The target was a DUF1579 domain-containing protein from Burkholderiales.

Target sequence: MEMIEPTEEHRWLQKFVGDWITESRMPGPDGKDEVFQGRETVKAVGPYWVQCLGTGEMPGGGEATMVLTLGYNVRTKRFVGTWMGSMMTELWVYDITREASGNVLTMAVEGPNMSGDGTALYRDVIELKGNDLRTLTSHMQGPDGNWTPFMMATYTRTGT

Starting minibinder sequence: MTIDEMIEAAEEIAEESTNEYFKGVLETTARFAKKARRDGVAKEEWDENAEVLLVLVESAKGK

Backbone model:
């Protein structure tokens, strides 16, 4: 069986591999954030995929387990990815674009709204800030069409 | 929509939500808005937080 030679996109995704601590923040009105702690282990799945297994505190209490899967499809020339969490049955299937800078993934999706009786538009933006730091900012589209952030997570690589 | 109306809406939507993550987001945002109302924060800071609360409430009401 002949394997496709990994592309630059596949090698770029390997930057996610490793162990991370997470702090997710909702900004408060007096400059004091509500902070939720977590961790994530990222493993390669062959040369083409990474799978990010996270655990952490939810807003309002309790713990969740989450899986983000990222890849790059050479046939379509598109990054691909899905997300699932232990607190819901929705599989989130992203439409992913990497920005020209090479360090930002914008992951767009239509998913359940906050009440669960309809849908809303979401944009999750991952930014790599060197080898040991990345952020994930979650946005929801407002009634005026603008994207409003409501959660920001910082991922810091743990020591060796 | 007034701040009191937004807070009430967020709490009602949170109570009805079947998604524990979104429930927590709504409850936390409403708590922030209540604190801002109580503390009388500056208009600029309030406008940022009110926008987040409004977007969450309006999106939850949308279909």
């Amino acid at each position: 069986m002949e394997m496709i030679e990994p592309t630059e996109e596949h090698r770029w995704l390997q930057k996610f591999v490793g162990d991370w601590i997470t702090e997710s923040r909702m900004p408060g009105p007096d400059g004091k954030d509500e902070v939720f702690q977590g961790r994530e282990t990222v493993k390669a799945v062959g040369p083409y995929w990474v799978q990010c297994l996270g655990t952490g505190e939810m807003p309002g209490g309790g713990e969740a387990t989450m899986v983000l899967t990222l890849g790059y499809n050479v046939r379509t020339k598109r990054f691909v990815g899905t997300w699932m969490g232990s607190m819901m049955t929705e599989l989130w299937v992203y439409d992913i674009t990497r920005e020209a800078s090479g360090n930002v993934l914008t992951m767009a999706v239509e998913g359940p709204n906050m009440s669960g009786d309809g849908t809303a538009l979401y944009r999750d933006v991952i930014e790599l800030k060197g080898n040991d730091l990345r952020t994930l900012t979650s946005h929801m589209q407002g009634p005026d069409g603008n994207w409003t952030p409501f959660m920001m997570a910082t991922y810091t690589r743990t020591g060796t | 929509m007034t701040i009191d109306e937004m807070i009430e809406a967020a709490e009602e939507i949170a109570e009805e939500s079947t998604n524990e993550y979104f429930k927590g987001v709504l409850e936390t945002t409403a708590r922030f808005a209540k604190k801002a109302r109580r503390d009388g924060v500056a208009k600029e800071e309030w406008d940022e937080n009110a926008e987040v609360l409004l977007v969450l409430v309006e999106s939850a009401k949308g279909k």

All structures and changes in binding described here came from computation rather than measurement.

## Variant 1: D47K

Consider D47K, in the binder's third helix. Relative to the starting design, it greatly raised the predicted affinity. Neither the aspartate nor the lysine held a steady contact with the target. Elsewhere, binder I13 gained target M114, while binder N49 and A60 lost target P29 and M114, respectively. These contacts did not explain the gain, though reversing a charge on an acid-rich binder may have helped indirectly. This variant became the working design.

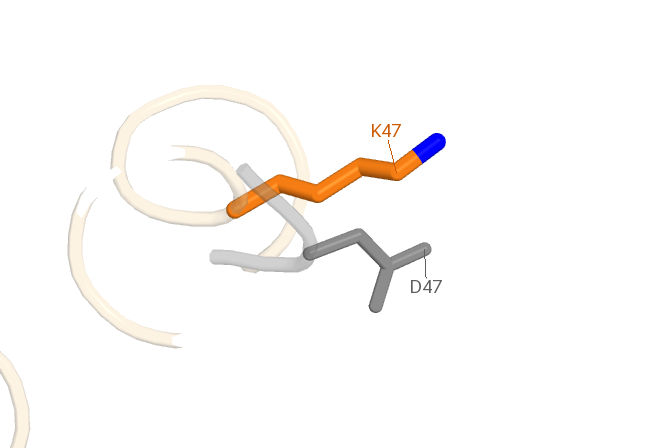
Close-up of D47K, with the old side chain gray and the new one orange; target residues, blue in these views, are too distant to appear here. Each close-up shows one of several predicted models, with close polar atoms joined by dashes; the text counts only contacts that most of the models share.

## Variant 2: E20D

In this model, E20D appeared to leave the binder no better or worse at binding the target. Early in the second helix, the glutamate had only grazed target M58, P59 and M87, and the shorter aspartate settled against M58. Both carry the same charge, and side-chain length seemed to matter little here. The working design kept E20.

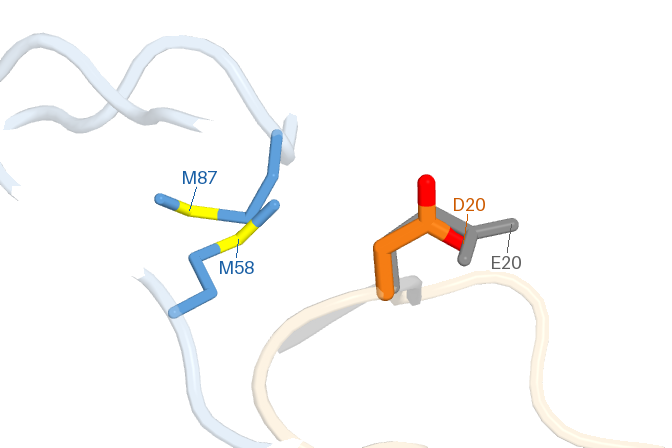
E20D beside target M58 and M87.

## Variant 3: L56Y

The edit under evaluation was L56Y, and the result was a much looser predicted binder than the working design. From the third helix, the leucine had rested against target M114 and M140, a greasy surface suited to an aliphatic side chain. With tyrosine, the complex could not be modelled reliably, so no new contacts could be read. The larger, hydroxyl-bearing ring may not have fitted. L56 stayed.

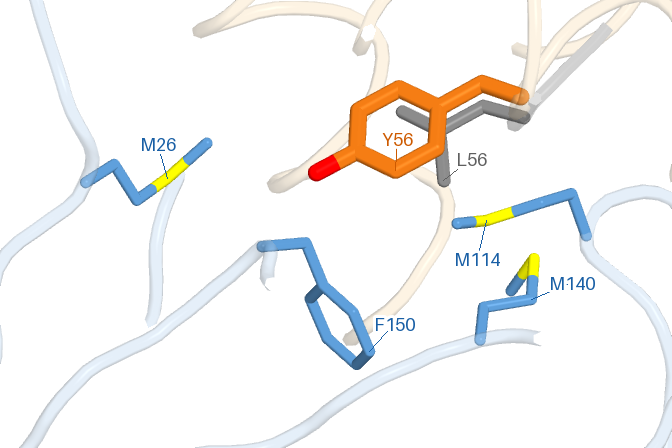
L56Y with target M26, M114, M140 and F150.

## Variant 4: F32Y

The F32Y variant was predicted to bind the target better than the working design. In the second helix, the phenylalanine had lain along target M26, P27, G28, P29 and E34. Tyrosine kept the contacts with M26 through G28 and formed a hydrogen bond to E34, while binder N49 and V52 picked up target P29 and P27. The likely advantage was a ring that still covered the loop but could also satisfy a polar neighbor. F32Y was carried forward.

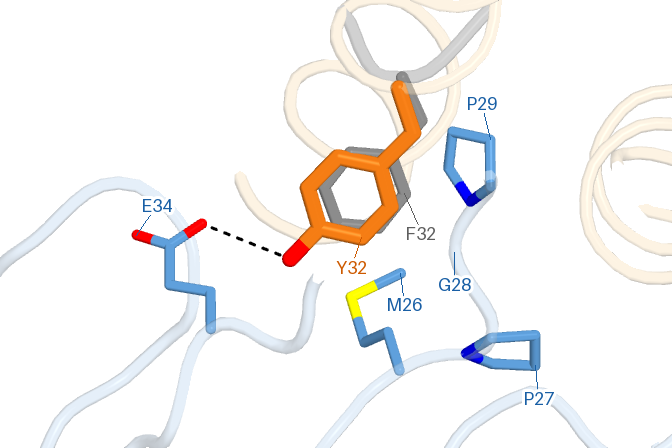
F32Y with target M26, P27, G28, P29 and E34.

## Variant 5: E45Y

Consider E45Y, in the third helix, which sharply lowered the predicted affinity. The glutamate had merely brushed target P29 and D30, whereas tyrosine lay against G28 and P29. However, binder N49 lost target P29, binder I13 lost target M114, and binder E51 came near the like-charged target D144. The new ring may have disturbed more than it added, and the edit was dropped.

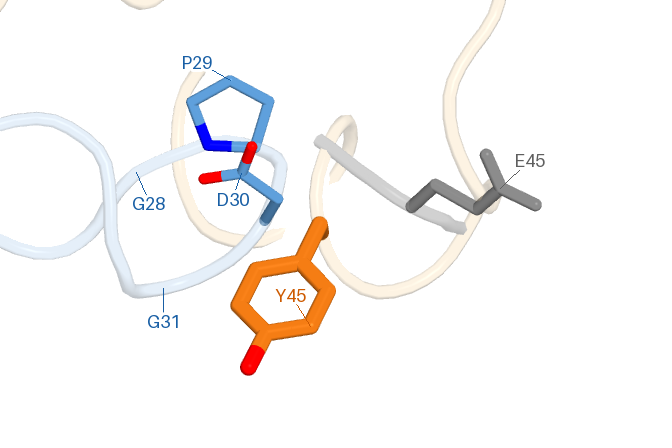
E45Y beside target G28, P29, D30 and G31.

## Variant 6: S17A

In the model, S17A left binding about where it had been. In the loop between the first two helices, serine and alanine alike made only glancing contact with target M114, and binder N19 gained target M87. The serine hydroxyl apparently contributed little in this pose. The working design retained S17.

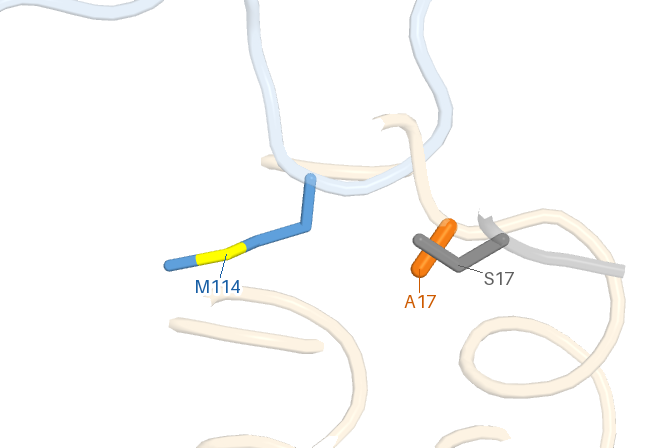
S17A beside target M114.

## Variant 7: Y32Q and E58L

Y32Q and E58L were evaluated together and gave a far looser predicted binder. Glutamine hydrogen-bonded to the backbone of target P27 and touched P29 and E34, but gave up the ring's contacts with M26 and G28 and its hydrogen bond to E34. In the third helix, leucine met target P143 just as the glutamate had. Losing the ring was a plausible cause, although the pair left the blame unresolved. Neither edit was kept.

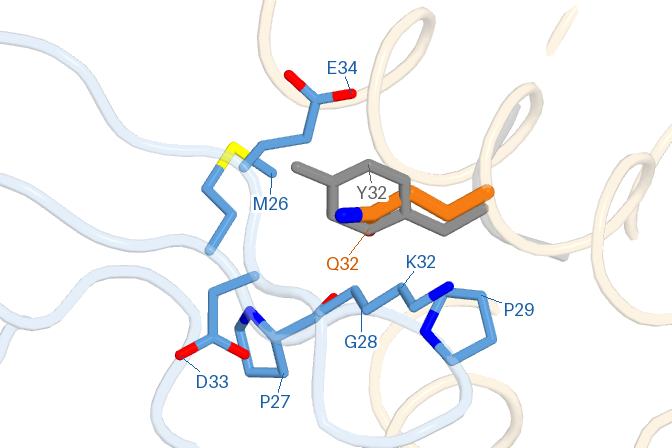
Y32Q with target M26 through P29 and K32 through E34.

## Variant 8: L26F and T29H

The variant with L26F and T29H, both in the second helix, was a much worse binder than the working design by prediction. Phenylalanine kept the leucine's contact with target M114, and histidine leaned on target M26, which threonine had hardly reached. Yet binder I13, N19 and N49 lost target M114, M88 and P29, respectively. Either larger side chain might have pushed the surfaces out of register. Both edits were discarded.

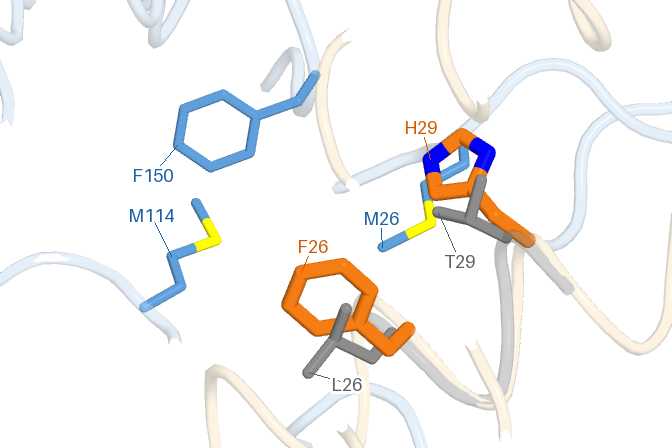
T29H and L26F with target M26, M114 and F150.

## Variant 9: I13L and L26F

Consider I13L, in the first helix, paired with L26F. The predicted affinity fell steeply. Binder I13 had touched target M114 and S115, and binder L26 had also met M114, but the variant gave no trustworthy arrangement of the two proteins. L26F was common to this setback and the previous one, hinting at crowding near M114, though it was never tested alone. The working design was unchanged.

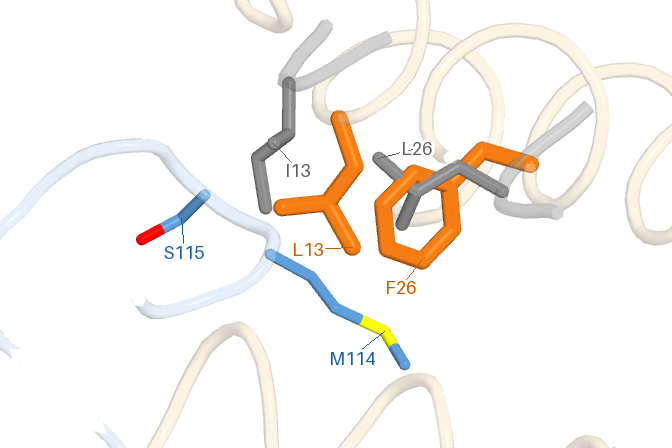
I13L and L26F with target M114 and S115.

## Variant 10: A60N

In this model, A60N appeared to leave the binder far worse at binding. At the end of the third helix, alanine had made a backbone hydrogen bond to target S115. Asparagine kept it, touched target N113 and M114, and hydrogen-bonded to the M114 backbone. Meanwhile, binder I13, F22 and V52 lost target M114, P112 and F150, respectively. A polar group here perhaps gained local bonds at the expense of packing elsewhere. A60 remained.

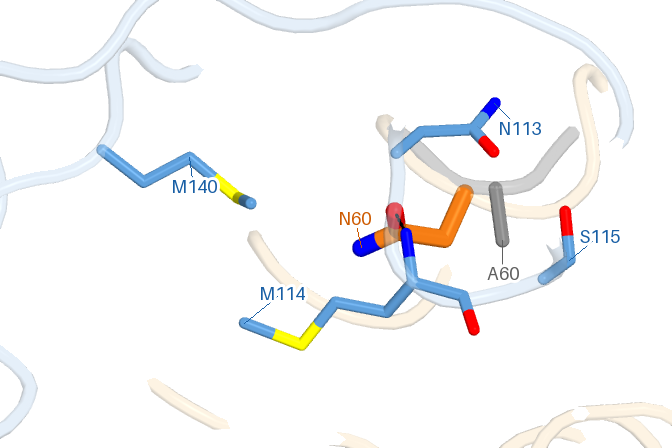
A60N with target N113, M114, S115 and M140.

## Variant 11: I13L and E48D

Next under evaluation were I13L and E48D, which together gave a tighter predicted binder. Leucine kept the isoleucine's contact with target S115 but not M114. At position 48, in the third helix, both acids only skimmed target P27. Elsewhere, binder L56 gained a backbone hydrogen bond to target S115, binder V25 took over from L26 against target M114, and binder F22 traded target W92 for M88. Neither edit could be credited alone, but leucine 13 was evidently tolerated. Both entered the working design.

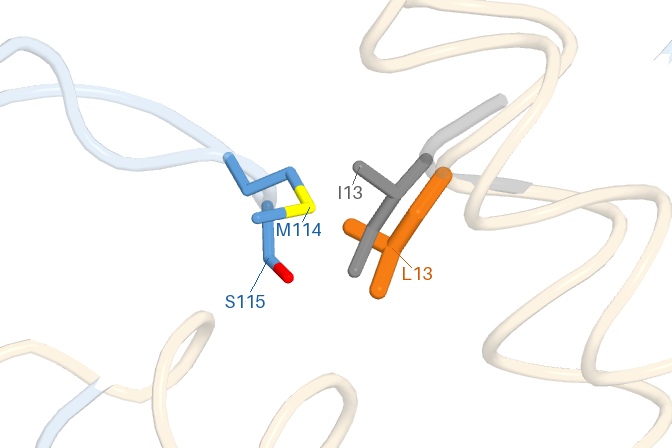
I13L beside target M114 and S115.

## Variant 12: A60S

The A60S variant was expected to be a much poorer binder than the working design. Alanine had sat against target S115, whereas serine only grazed N113, M114, S115 and D117. Binder Y32 and L56 lost their hydrogen bonds to target E34 and S115, although binder S17 gained one to the target M114 backbone. As serine is small, bulk alone could not explain both results at position 60. Alanine's nonpolar character or stronger helix preference might, and A60 was retained.

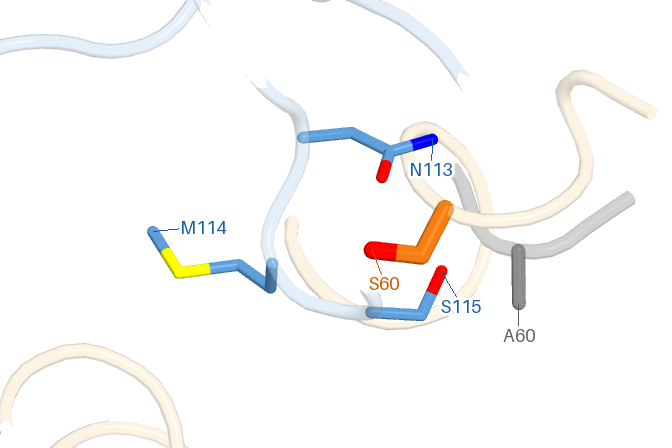
A60S with target N113, M114 and S115.

## Variant 13: V52S

Consider V52S, in the third helix, which raised the predicted affinity. Valine had touched target P27 and F150, while serine barely reached T148. The binder shifted on the target, and its F22 gained target W92, Y122 and F150 while releasing M88 and P112. The smaller side chain may have allowed a pose that seated F22 better among aromatic rings, outweighing the valine's lost contacts. V52S was carried forward.

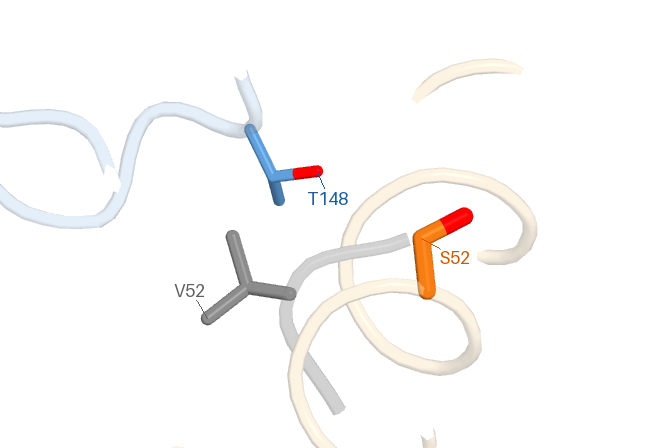
V52S near target T148, with the old binder laid onto the new pose.

## Variant 14: K61Y

In the model, K61Y seemed to weaken binding greatly. Just past the third helix, lysine had lightly touched target N113 and S115 through D117, but tyrosine found no stable partner. Binder F22 and V25 lost target F150, which binder L56 gained, and binder K43 lost its backbone hydrogen bond with target P29. A flexible cation may have suited the neighborhood of target D117 better than a ring did. K61 stayed.

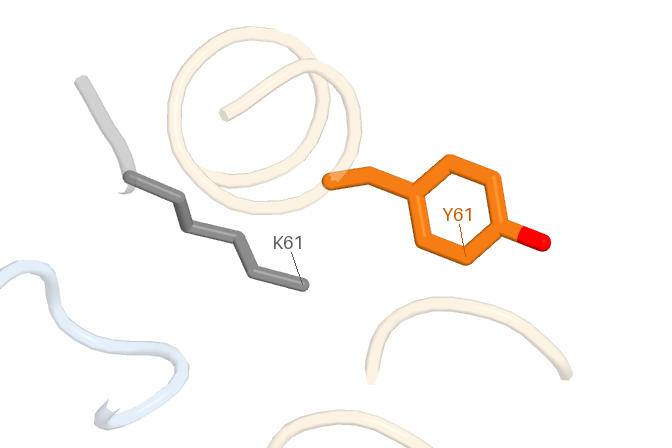
K61Y, with the old binder laid onto the new pose and no target residue close enough to be drawn.

## Variant 15: E16D

With E16D under evaluation, the result was a far looser predicted binder. At the end of the first helix, glutamate had shared a backbone-to-backbone hydrogen bond with target G116, while aspartate only brushed S115 and G116. Binder F22 lost target F150, and binder A36 and K43 lost target P29. Since the missing bond involved no side chain, aspartate, a poorer helix former, probably acted by altering the local backbone. The edit was not kept.

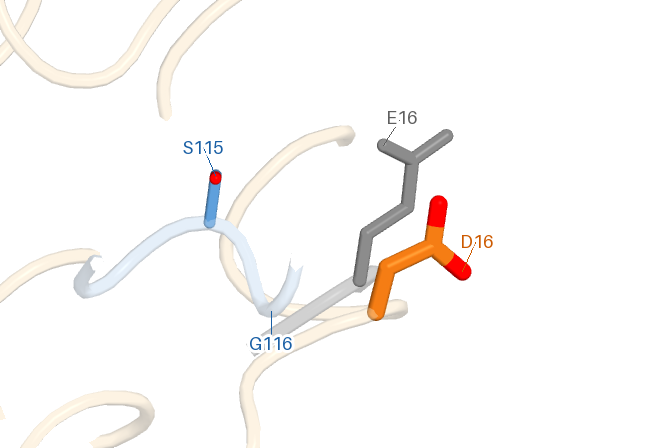
E16D beside target S115 and G116.

## Variant 16: K43Q

The K43Q variant was predicted to bind less well than the working design. In the loop before the third helix, lysine had lain against target D30 and shared a backbone hydrogen bond with target P29. Glutamine held no lasting contact, and binder E45 came close to the like-charged D30. The positive charge had plausibly eased the approach of an acidic binder to this aspartate. K43 was retained.

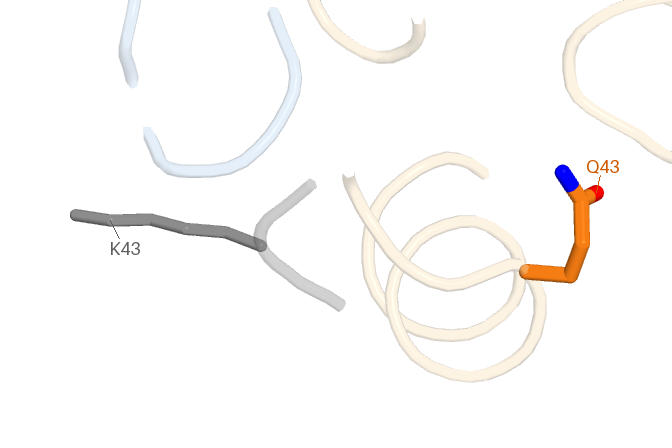
K43Q, with the old binder laid onto the new pose and no target residue near enough to show.

## Variant 17: Y32M

Consider Y32M, which lowered the predicted affinity by a wide margin. Tyrosine had by now covered target M26 through P29, D33 and E34, with hydrogen bonds to the backbone of M26 and E34. Methionine kept M26 through G28 and E34 but lost the bonds. The pose shifted, and binder E20 and Y21 left target M58. Together with the earlier edits here, this suggested that a rigid ring with a polar tip suited the loop best. Y32 stayed.

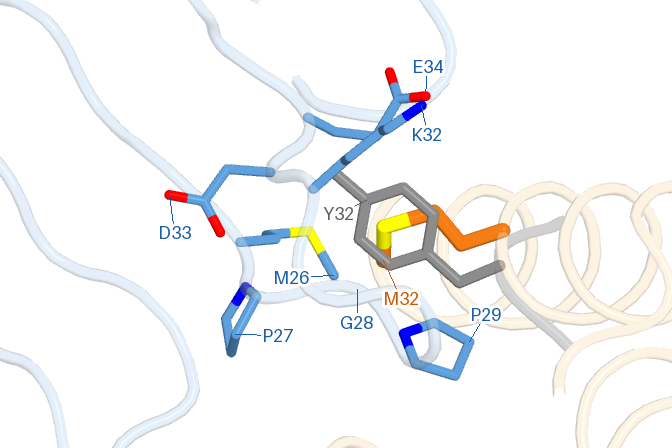
Y32M with target M26 through P29 and K32 through E34.

## Variant 18: F22M

In this model, F22M appeared to leave the binder much worse at binding. From the second helix, phenylalanine had nestled among target W92, N113, M114, Y122 and F150. Methionine lost W92 and N113, and the neighboring binder N19 and Y21 lost target M88 and M87. Hydrophobicity alone was apparently insufficient, as this aromatic-rich site seemed to favor a broad, flat ring. F22 was kept.

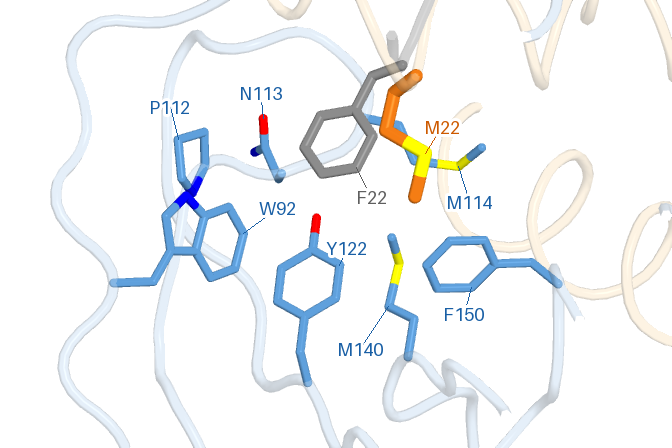
F22M with target W92, P112, N113, M114, Y122, M140 and F150.

## Variant 19: L13E

The edit evaluated was L13E, and it gave a much looser predicted binder. Leucine had rested against target S115 and made a backbone hydrogen bond to it, whereas glutamate scarcely touched it. Binder N49 and L53 also lost target P149 and F150. Isoleucine and leucine had both served here, so a charged group probably fitted poorly where a nonpolar one had helped position the first helix. L13 remained.

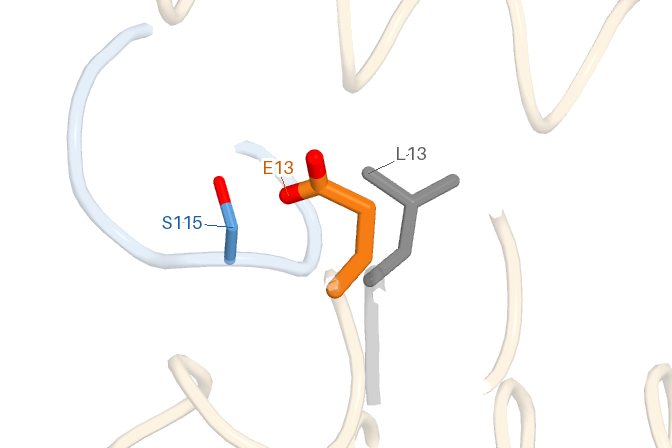
L13E beside target S115.

## The final design

The best design overall was variant 13, which carried I13L, F32Y, D47K, E48D and V52S. It was predicted to bind far better than the starting design, with a confidently modelled interface.

Final sequence: MTIDEMIEAAEELAEESTNEYFKGVLETTARYAKKARRDGVAKEEWKDNAESLLVLVESAKGK

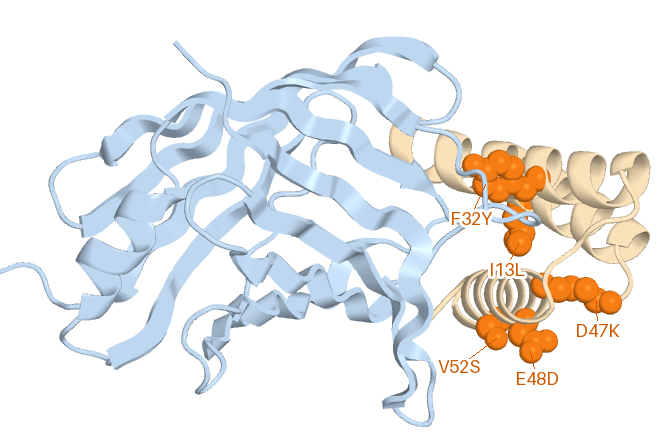
The whole final complex, with the target pale blue, the binder pale orange and the side chains that differ from the start as orange spheres.

## What the predictions favored

The predictions favored two aromatic anchors on the binder: phenylalanine 22 among target W92, M114, Y122 and F150, and tyrosine 32 along the target loop from M26 to E34. Methionine replaced neither well. Aliphatic binder residues V25, L26, L53, L56 and V57 covered the patch formed by target M114, M140 and F150. Added bulk there fared badly, as with L56Y and both pairs containing L26F, while a small serine at 52 was preferred to valine.

Along target N113 through D117, backbone hydrogen bonds held the binder, and the predictions favored an aliphatic residue at binder position 13, glutamate at 16, alanine at 60 and lysine at 61. Near the acidic target D30 and E34, they favored positive charge, supplied by binder K43 and the salt bridges of K35 and R31. Lysine at 47 helped greatly without a steady contact, while positions 17 and 20 tolerated conservative edits when tested.

The changes to avoid were a charge at 13, polar side chains at 60, tyrosine at 45 or 61, and loss of either anchor ring. Extra contacts at an edited position did not ensure better predicted binding, particularly when packing elsewhere was lost.